Antibody variants against a MerR family regulator

A binder at this largely helical site has to cover leucine, methionine and aromatic side chains while accommodating the glutamates and arginines among them, which are costly to bury without polar partners. The target is a MerR family DNA-binding transcriptional regulator from unclassified Bacillota, and the binder is an antibody Fv.

Target sequence: MRLHGPDEPVYTIGVAARLLGVNPQTLRQIEREGLLEPARTEANMRLYSQNDLMLLQRICFLVREEGVNLAGVKMILQIESKHGNTTIRYREVTQRVSRGARPDEGNGNS

Starting design: VH: QVQLVQSGAEVKKPGASVKVSCKAFGYTFTDMSIHWVRQAPGQGLEWVGWIRPNNGKTNYAQKFQGRVTMTRDTSISTAYMELSRLRSDDTAVYYCARLDLRTAGLDIWGQGTMVTVSS VL: DIQMTQSPSSVSASVGDRVTIACRASESILFALNWYQQRPGKAPQLLIYAASNLESGVPSRFSGSGSGTDFTLTINSLQPEDFATYYCQQWRSKETTFGGGTKLEIK

A model of the two together, with the target as the first chain:
């Protein structure tokens, strides 16, 4: 009998990608950007939890619908983490990401 | 205090156009998308579309494609929704709402603008 | 389009009751579901995001659950201010859609 709590890592990258409607390379890119680090099996296979999928779906939404690339999503999540429920500054993140710029070139020019 | 304030009620004839405004206060207008949602009398909520104020990009519900135009003027922190070729079933309260990127939810709503289309 | 079906369309309950409202998606939306409360004559207010997370300032008597196609909003120990219409919203697809609403009335 298995226990399957919301934090228990149980989904392989292929299953997670199918559930999210993305290709597995997108999930690998999300990990490379430091947005989400999945658990690993002894064979070094990625496993995602239900809570991981919830976060991943929000990340995919930001990319698809709001045009935020993964570096910009990272900044949104870092700002959110430091300030709790602080409102995200969409323009600042979008400008830095669009220009491929250093973080210090963001919204501060306007 | 964060708020969205909309223009006043409109009465229009079939075939006309209406343009509703939505002015943002208390936050940086270009930071967040503005969604438009309508509600016919006694009915549920219906999504019309969104605009990104920072670059003017839009996304419209297919039902409104070709009849709706969303614009903004960043100098006065104001979004607009224009609906053309009005018909009686466009009678509704039209809301603007701000998207919170953290939640993907519409966290601040305008007070609504009643648009009545009658001959 | 992803259609969202809410049930029941209305419910009568008393202060202190536990109420459960259902929302069903025509295809899987995984966790991409929000709940809104709308009091008469007012704009909607966000209650729950991503199926189960409470928005800031929402009382803990509200909870959301579900994933995929079947979702519930639960109100424990109903209060007078909770009599309103509740809407679900999916944001999985580019064209977001709302459920038809559930009106919660005082008995």
């Amino acid at each position: 009998m298995r226990l399957h709590g919301p934090d228990e890592p149980v989904y392989t990258i292929g299953v997670a990608a199918r559930l999210l409607g993305v290709n597995p390379q997108t999930l690998r890119q999300i990990e490379r950007e430091g947005l989400l680090e999945p658990a690993r099996t002894e064979a070094n296979m990625r496993l995602y939890s239900q809570n991981d999928l919830m976060l991943l779906q929000r990340i995919c939404f930001l990319v698809r619908e709001e045009g935020v690339n993964l570096a910009g999503v990272k900044m949104i999540l870092q700002i959110e983490s430091k300030h709790g429920n602080t409102t995200i500054r969409y323009r600042e993140v979008t400008q830095r990401v669009s220009r491929g710029a250093r973080p210090d070139e963001g919204n501060g020019n306007s | 205090q964060v708020q969205l304030v909309q223009s006043g009620a409109e009465v229009k004839k079939p075939g006309a156009s209406v343009k509703v405004s939505c002015k943002a206060f208390g936050y940086t207008f270009t930071d967040m998308s503005i969604h438009w949602v309508r509600q016919a009398p006694g009915q549920g909520l219906e999504w019309v579309g969104w605009i990104r104020p920072n670059n003017g990009k839009t996304n419209y519900a297919q039902k409104f494609q070709g009849r709706v135009t969303m614009t903004r003027d960043t100098s006065i922190s104001t979004a607009y929704m224009e609906l053309s070729r009005l018909r009686s079933d466009d009678t509704a309260v039209y809301y603007c709402a701000r998207l919170d990127l953290r939640t993907a939810g519409l966290d601040i709503w305008g007070q609504g603008t009643m648009v009545t289309v009658s001959s | 389009d992803i259609q969202m079906t809410q049930s029941p369309s209305s419910v009568s309950a008393s202060v202190g009751d536990r109420v459960t409202i259902a929302c069903r998606a025509s295809e899987s939306i995984l966790f991409a579901l929000n709940w809104y409360q709308q009091r008469p004559g007012k704009a909607p207010q966000l209650l729950i995001y991503a199926a189960s997370n409470l928005e800031s300032g929402v009382p803990s008597r509200f909870s959301g659950s579900g994933s995929g196609t079947d979702f519930t909003l639960t109100i424990n120990s109903l209060q007078p201010e909770d009599f309103a219409t509740y809407y679900c919203q999916q944001w999985r697809s580019k064209e977001t859609t709302f459920g038809g609403g559930t009106k919660l009335e005082i008995k």

All structures and effects come from computational prediction, not measurement. Numbering is sequential along each chain. Binder residues are marked heavy or light, and the rest belong to the target. Each step is compared with the working design, the best so far, and its mutations are discarded unless stated otherwise.

Briefly, how does heavy M32I affect binding? It improves predicted binding and joins the working design. This CDR-H1 residue gives up packing against T87 and only grazes Y90. The benefit may be indirect, since heavy W50 gains a hydrogen bond to E65, heavy R52 to the R64 backbone, and the heavy L101 backbone to R58.

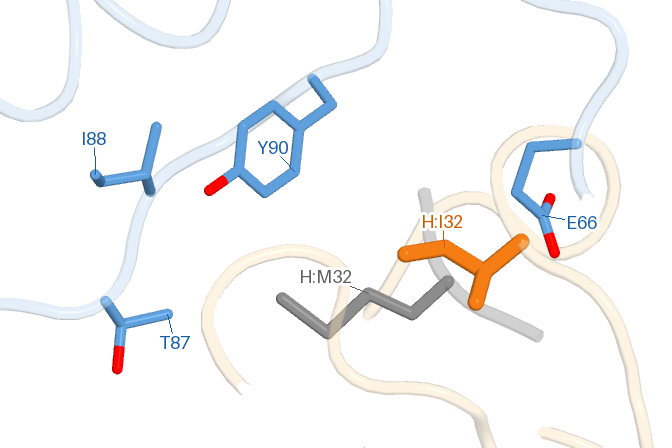
Heavy M32I is shown with the old side chain gray, the new one orange, and target E66, T87, I88 and Y90 blue. Here and below, any dashes link polar atoms that lie close in one sampled model; the text follows the consensus of the predictions, so the two can differ.

Does heavy R52N with light L30S and R92F strengthen or weaken the complex? It greatly weakens the modelled complex, leaving no reliable pose. Previously, heavy R52 in CDR-H2 bonds to the R64 and E65 backbones, light L30 in CDR-L1 covers L19 and L20, and light R92 in CDR-L3 bonds to the L19 backbone. Any of these replacements could contribute.

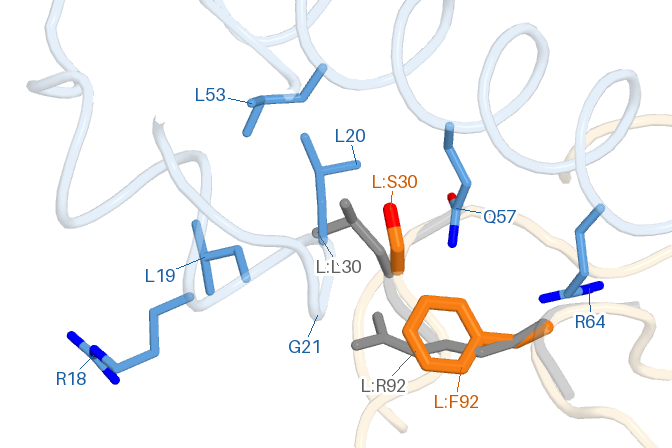
Light R92F and L30S are overlaid on the earlier pose near target L19, L20, Q57 and R64.

Is heavy D31I with light R92F likely to strengthen binding? No, it is predicted to weaken it severely, with no dependable placement. Neither hydrophobic side chain can reproduce the old hydrogen bonds, from heavy D31 to the R91 backbone and from light R92 to the L19 backbone.

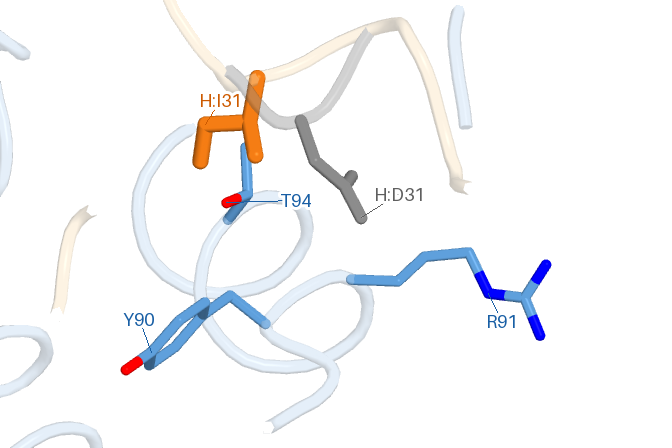
Heavy D31I is overlaid on the earlier pose beside target Y90, R91 and T94.

What does light R92F alone do to affinity? It reduces predicted affinity. The ring rests against L20 and the backbone bond to R64 survives, but the bond to L19 disappears, as does that from heavy D31 to R91. Here the added packing apparently fails to repay the polar losses.

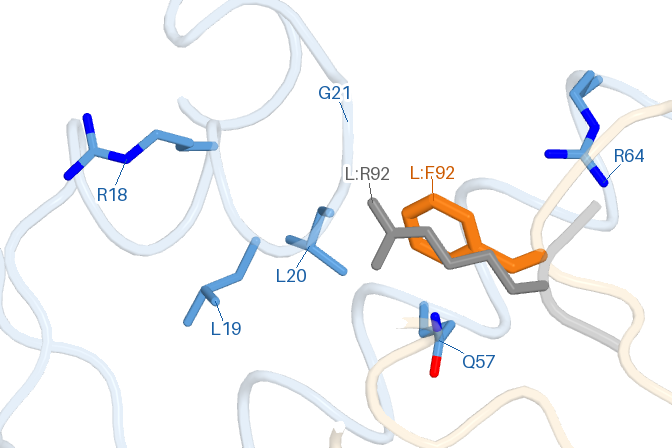
Light R92F appears with target L19, L20 and R64.

Would a variant with heavy S33E, heavy L101I and light A32Y gain or lose affinity? It is expected to lose a great deal, and its pose is uncertain. Heavy S33 bonds to E66, which glutamate could repel. Isoleucine may fit poorly where heavy L101 meets L62, E66 and Y90, and tyrosine may crowd Q57, which light A32 touches.

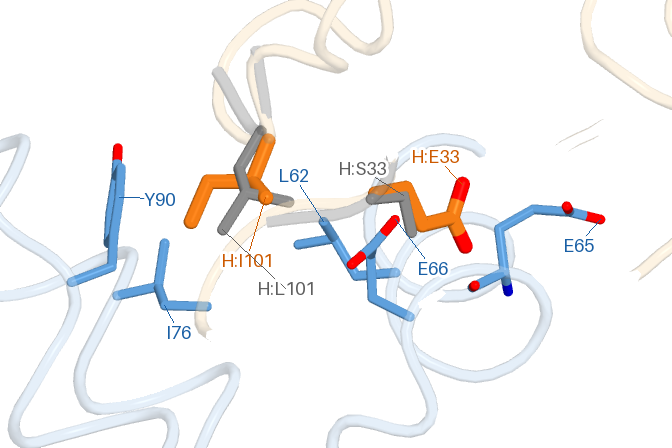
Heavy L101I and S33E are overlaid on the earlier pose among target L62, E66 and Y90.

In short, what do heavy D31W, I32Y and R52H mean for binding? They sharply impair predicted binding. Tryptophan lies against R91 and Q95 without aspartate's hydrogen bond, while tyrosine only brushes R91. Histidine hardly reaches E66 and loses arginine's bonds to the R64 and E65 backbones, suggesting that reach matters there.

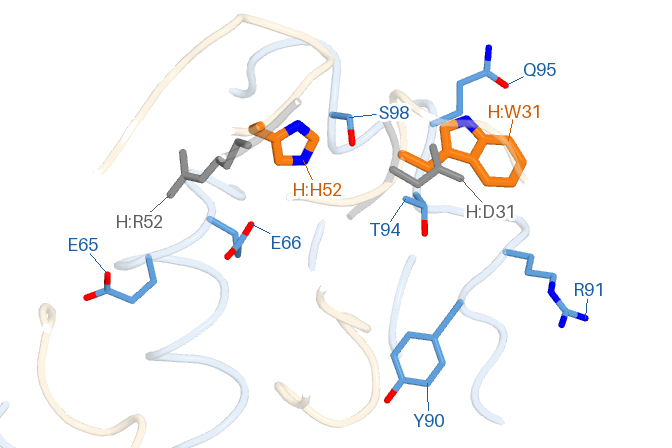
Heavy D31W and R52H appear with target E65, E66, R91 and Q95.

Do heavy D31N and light F31Y strengthen or weaken the complex? They do neither appreciably in the prediction. Asparagine loses the R91 contacts, and tyrosine keeps L53 and M54 but leaves Q50. The binder shifts and sheds the hydrogen bonds gained in the first step, so the contacts do not explain the even result.

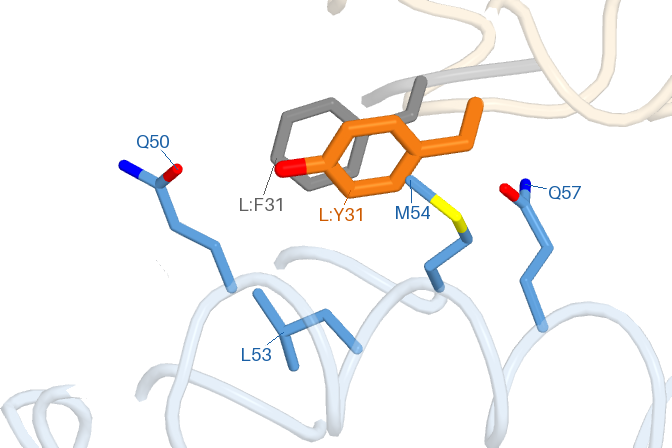
Light F31Y appears with target Q50, L53, M54 and Q57.

Is heavy L101R with light L30V and R92F likely to tighten binding? No, computed binding is far weaker, and no trustworthy pose emerges. Arginine brings charge to the partly hydrophobic CDR-H3 contact with L62, E66 and Y90, and valine shortens the side chain covering L19 and L20. Either could compound the cost of light R92F.

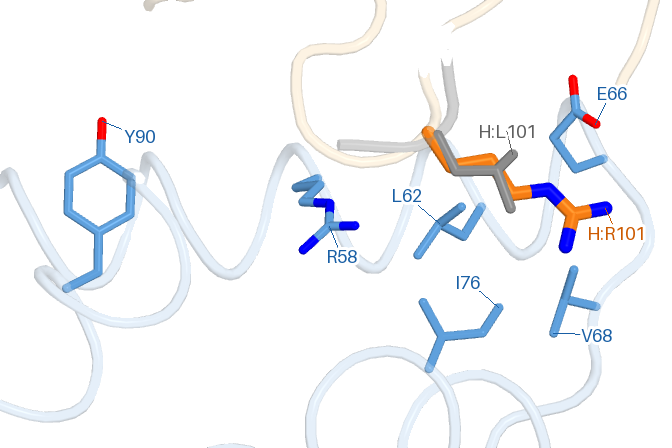
Heavy L101R appears with target R58, L62, E66 and Y90.

What does a change as modest as light L30I do to affinity? It reduces predicted affinity greatly. Isoleucine retains L19, L20 and Q57 and even adds L53, so the contacts offer no explanation. Branching nearer the backbone may suit this loop poorly.

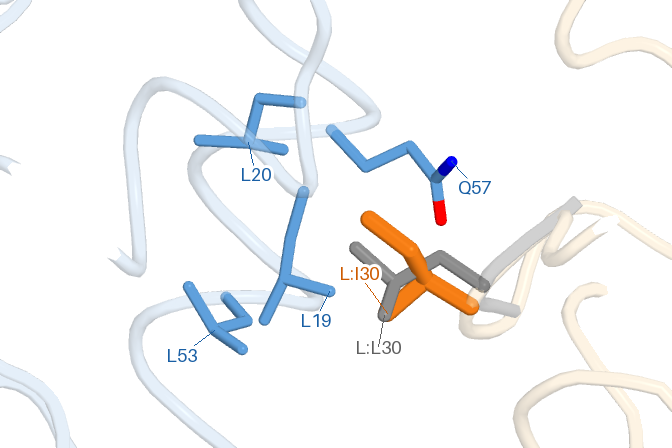
Light L30I appears with target L19, L20, L53 and Q57.

Is affinity likely to rise or fall with heavy I32M, light R92F and light T96R? It is predicted to rise, and all three enter the working design. The restored methionine packs against Y90, phenylalanine trades the L19 bond for packing on L20, and the new CDR-L3 arginine skims F61, where threonine had no steady contact. Several R64 contacts vanish. Since light R92F alone is unfavorable, its companions presumably offset or alter its effect.

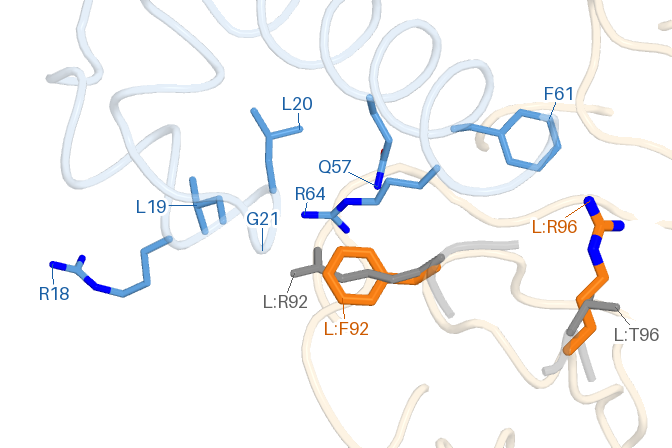
Light R92F and T96R appear with target L20, F61 and R64.

Briefly, how do light F31T and S52R affect binding? They impair modelled binding. Threonine hydrogen-bonds to Q57 but forfeits the ring's packing against Q50, L53 and M54, while light residue 52 in CDR-L2 stays marginal to M54. A new salt bridge from light R96 to E65 seems insufficient, with heavy-chain packing on F61, E65 and Y90 also lost.

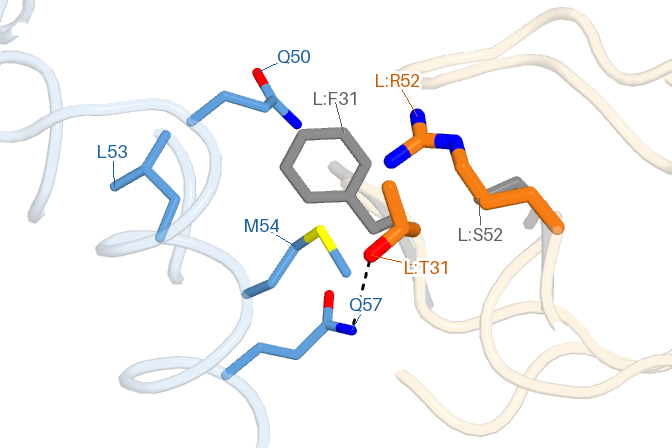
Light F31T and S52R appear with target Q50, L53, M54 and Q57.

Do heavy M32I and light R96V make the complex stronger or weaker? They make it much weaker in the prediction. Isoleucine only grazes I88 and Y90, valine makes no steady contact, and the shifted binder loses the hold of heavy W50 on E65. Heavy M32I helped earlier, so losing the arginine is a plausible cause, though it is not isolated.

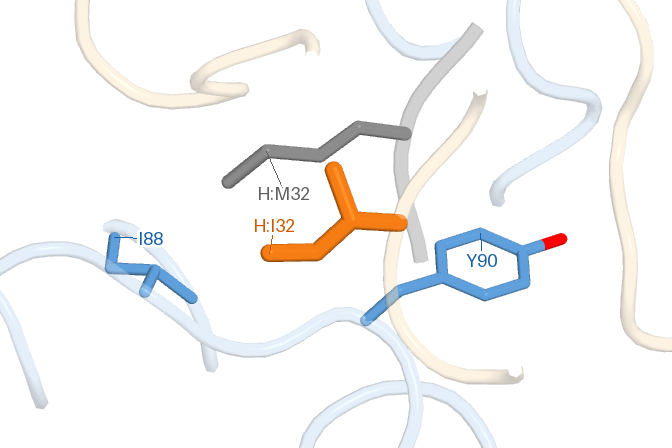
Heavy M32I appears with target I88 and Y90.

Is light F31Y alone likely to strengthen binding? No, it is predicted to weaken it. Tyrosine keeps M54 and the backbone bond to Q57 but leaves Q50 and L53, and heavy L99 loses E66. The hydroxyl may displace the ring, although the earlier neutral pairing suggests that the cost depends on context.

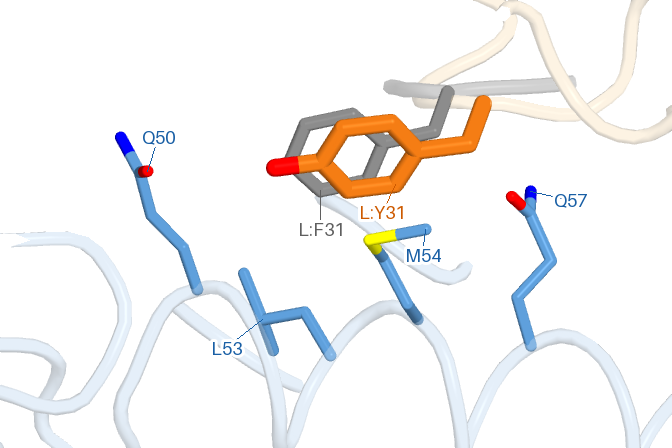
Light F31Y is drawn beside target Q50, L53, M54 and Q57.

What do heavy D31E, heavy M32V and light F31I do to affinity? They reduce computed affinity steeply. Glutamate forms a salt bridge with R91, but both heavy positions stop packing against Y90, and isoleucine loses Q50 and L53. The pose shifts, with heavy R98 near R91, where like charges may repel.

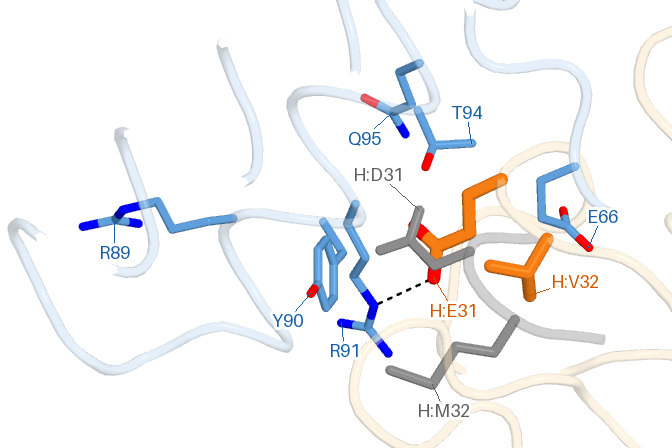
Heavy D31E and M32V appear with target E66, Y90 and R91.

Would a variant with heavy D31G, heavy L99F and light L30M gain or lose affinity? A large loss is expected, with no reliable pose. Glycine removes the side chain that meets Y90 and R91. Phenylalanine may crowd F61 and E66, and methionine may fit the target's leucine patch less well.

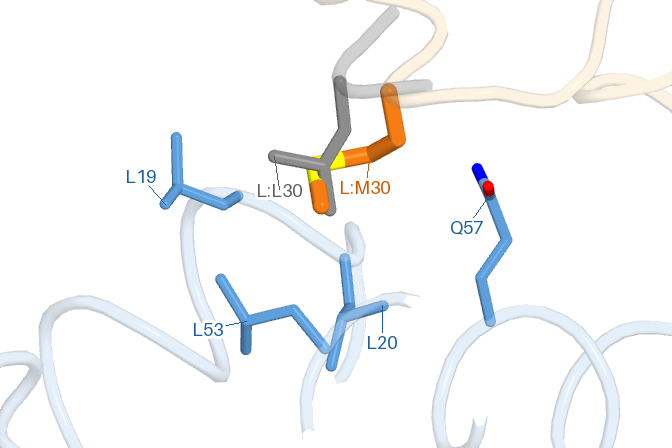
Light L30M appears with target L19, L20, L53 and Q57.

In brief, what do heavy R52K and light A50M mean for binding? They improve predicted binding, and the working design takes both. Lysine bonds to the backbone of E66 as well as E65, and methionine in CDR-L2 packs against M54, which alanine scarcely reaches. The heavy R102 backbone also gains a bond to R58. Either mutation could supply the benefit.

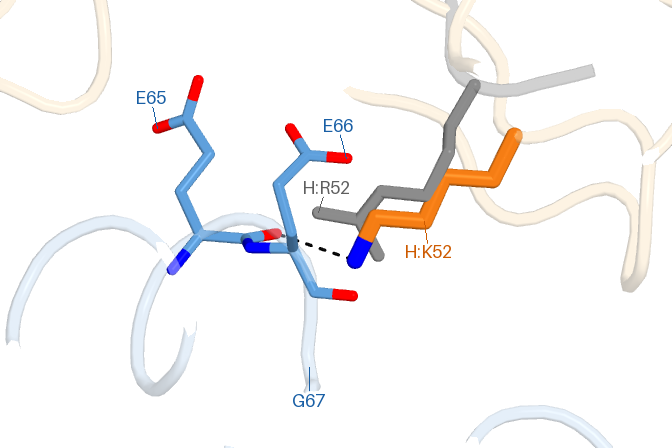
Heavy R52K appears with target E65, E66 and G67.

Does heavy A104M with light L30F and F31T strengthen or weaken the complex? It weakens the predicted complex. Methionine in CDR-H3 reaches R58 as well as F61, while phenylalanine takes over Q50 and L53 from its shortened neighbor but abandons L19. The pose shifts and heavy R102 loses its bond to R58, perhaps because the added bulk displaces the binder.

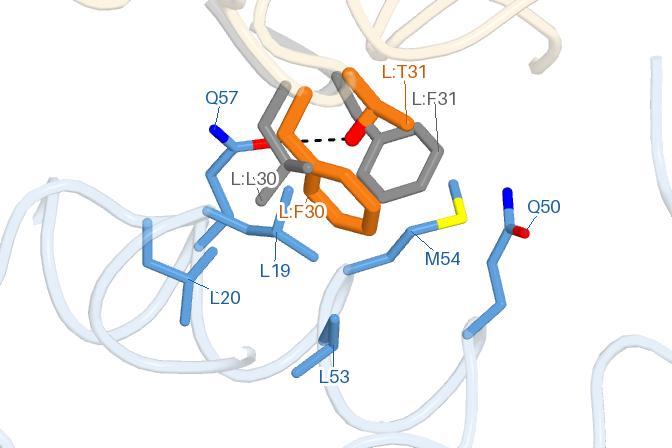
Light L30F and F31T appear with target L19, L20, Q50, L53 and M54.

The best design overall carries heavy R52K and light A50M, R92F and T96R. It is predicted to bind far better than the start, with a confidently modelled interface.

Final design: VH: QVQLVQSGAEVKKPGASVKVSCKAFGYTFTDMSIHWVRQAPGQGLEWVGWIKPNNGKTNYAQKFQGRVTMTRDTSISTAYMELSRLRSDDTAVYYCARLDLRTAGLDIWGQGTMVTVSS VL: DIQMTQSPSSVSASVGDRVTIACRASESILFALNWYQQRPGKAPQLLIYMASNLESGVPSRFSGSGSGTDFTLTINSLQPEDFATYYCQQWFSKERTFGGGTKLEIK

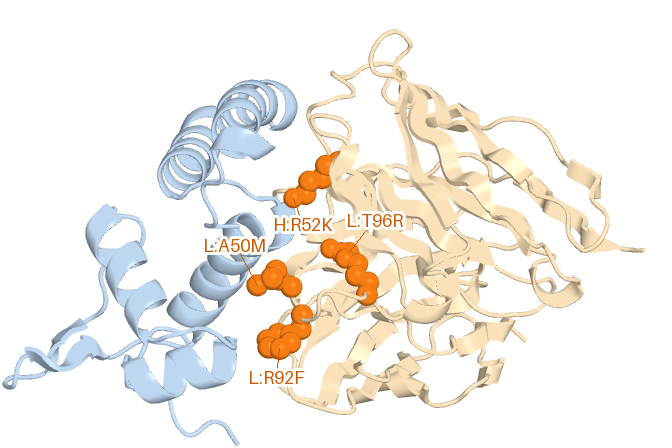
The whole final complex shows the target pale blue, the binder pale orange, and side chains that differ from the start as orange spheres.

The predictions favor closely fitted hydrophobic side chains on the light chain: leucine at 30 over target L19, L20 and L53, and phenylalanine at 31 over target Q50, L53 and M54. Light M50 and F92 extend this cover, although they and light R96 are favored only as parts of combinations. The backbones of light I29, F31 and A32 hydrogen-bond to Q57, and light W91 spans Q57 and F61.

On the heavy chain, they favor a long, positive side chain at 52 against the target backbone at E65 and E66, with hydrogen bonds from heavy S33 and W50 nearby. Heavy L99, L101 and A104 cover the surface around F61, L62 and E66, while heavy D31 and M32 meet Y90, with the preference at heavy 32 depending on context.

The predictions argue most directly against isoleucine at light 30 and tyrosine at light 31. Combined mutations also caution against removing the ring at light 31, putting a short side chain at heavy 52, placing an acid at heavy 33, or reshaping the CDR-H3 leucines.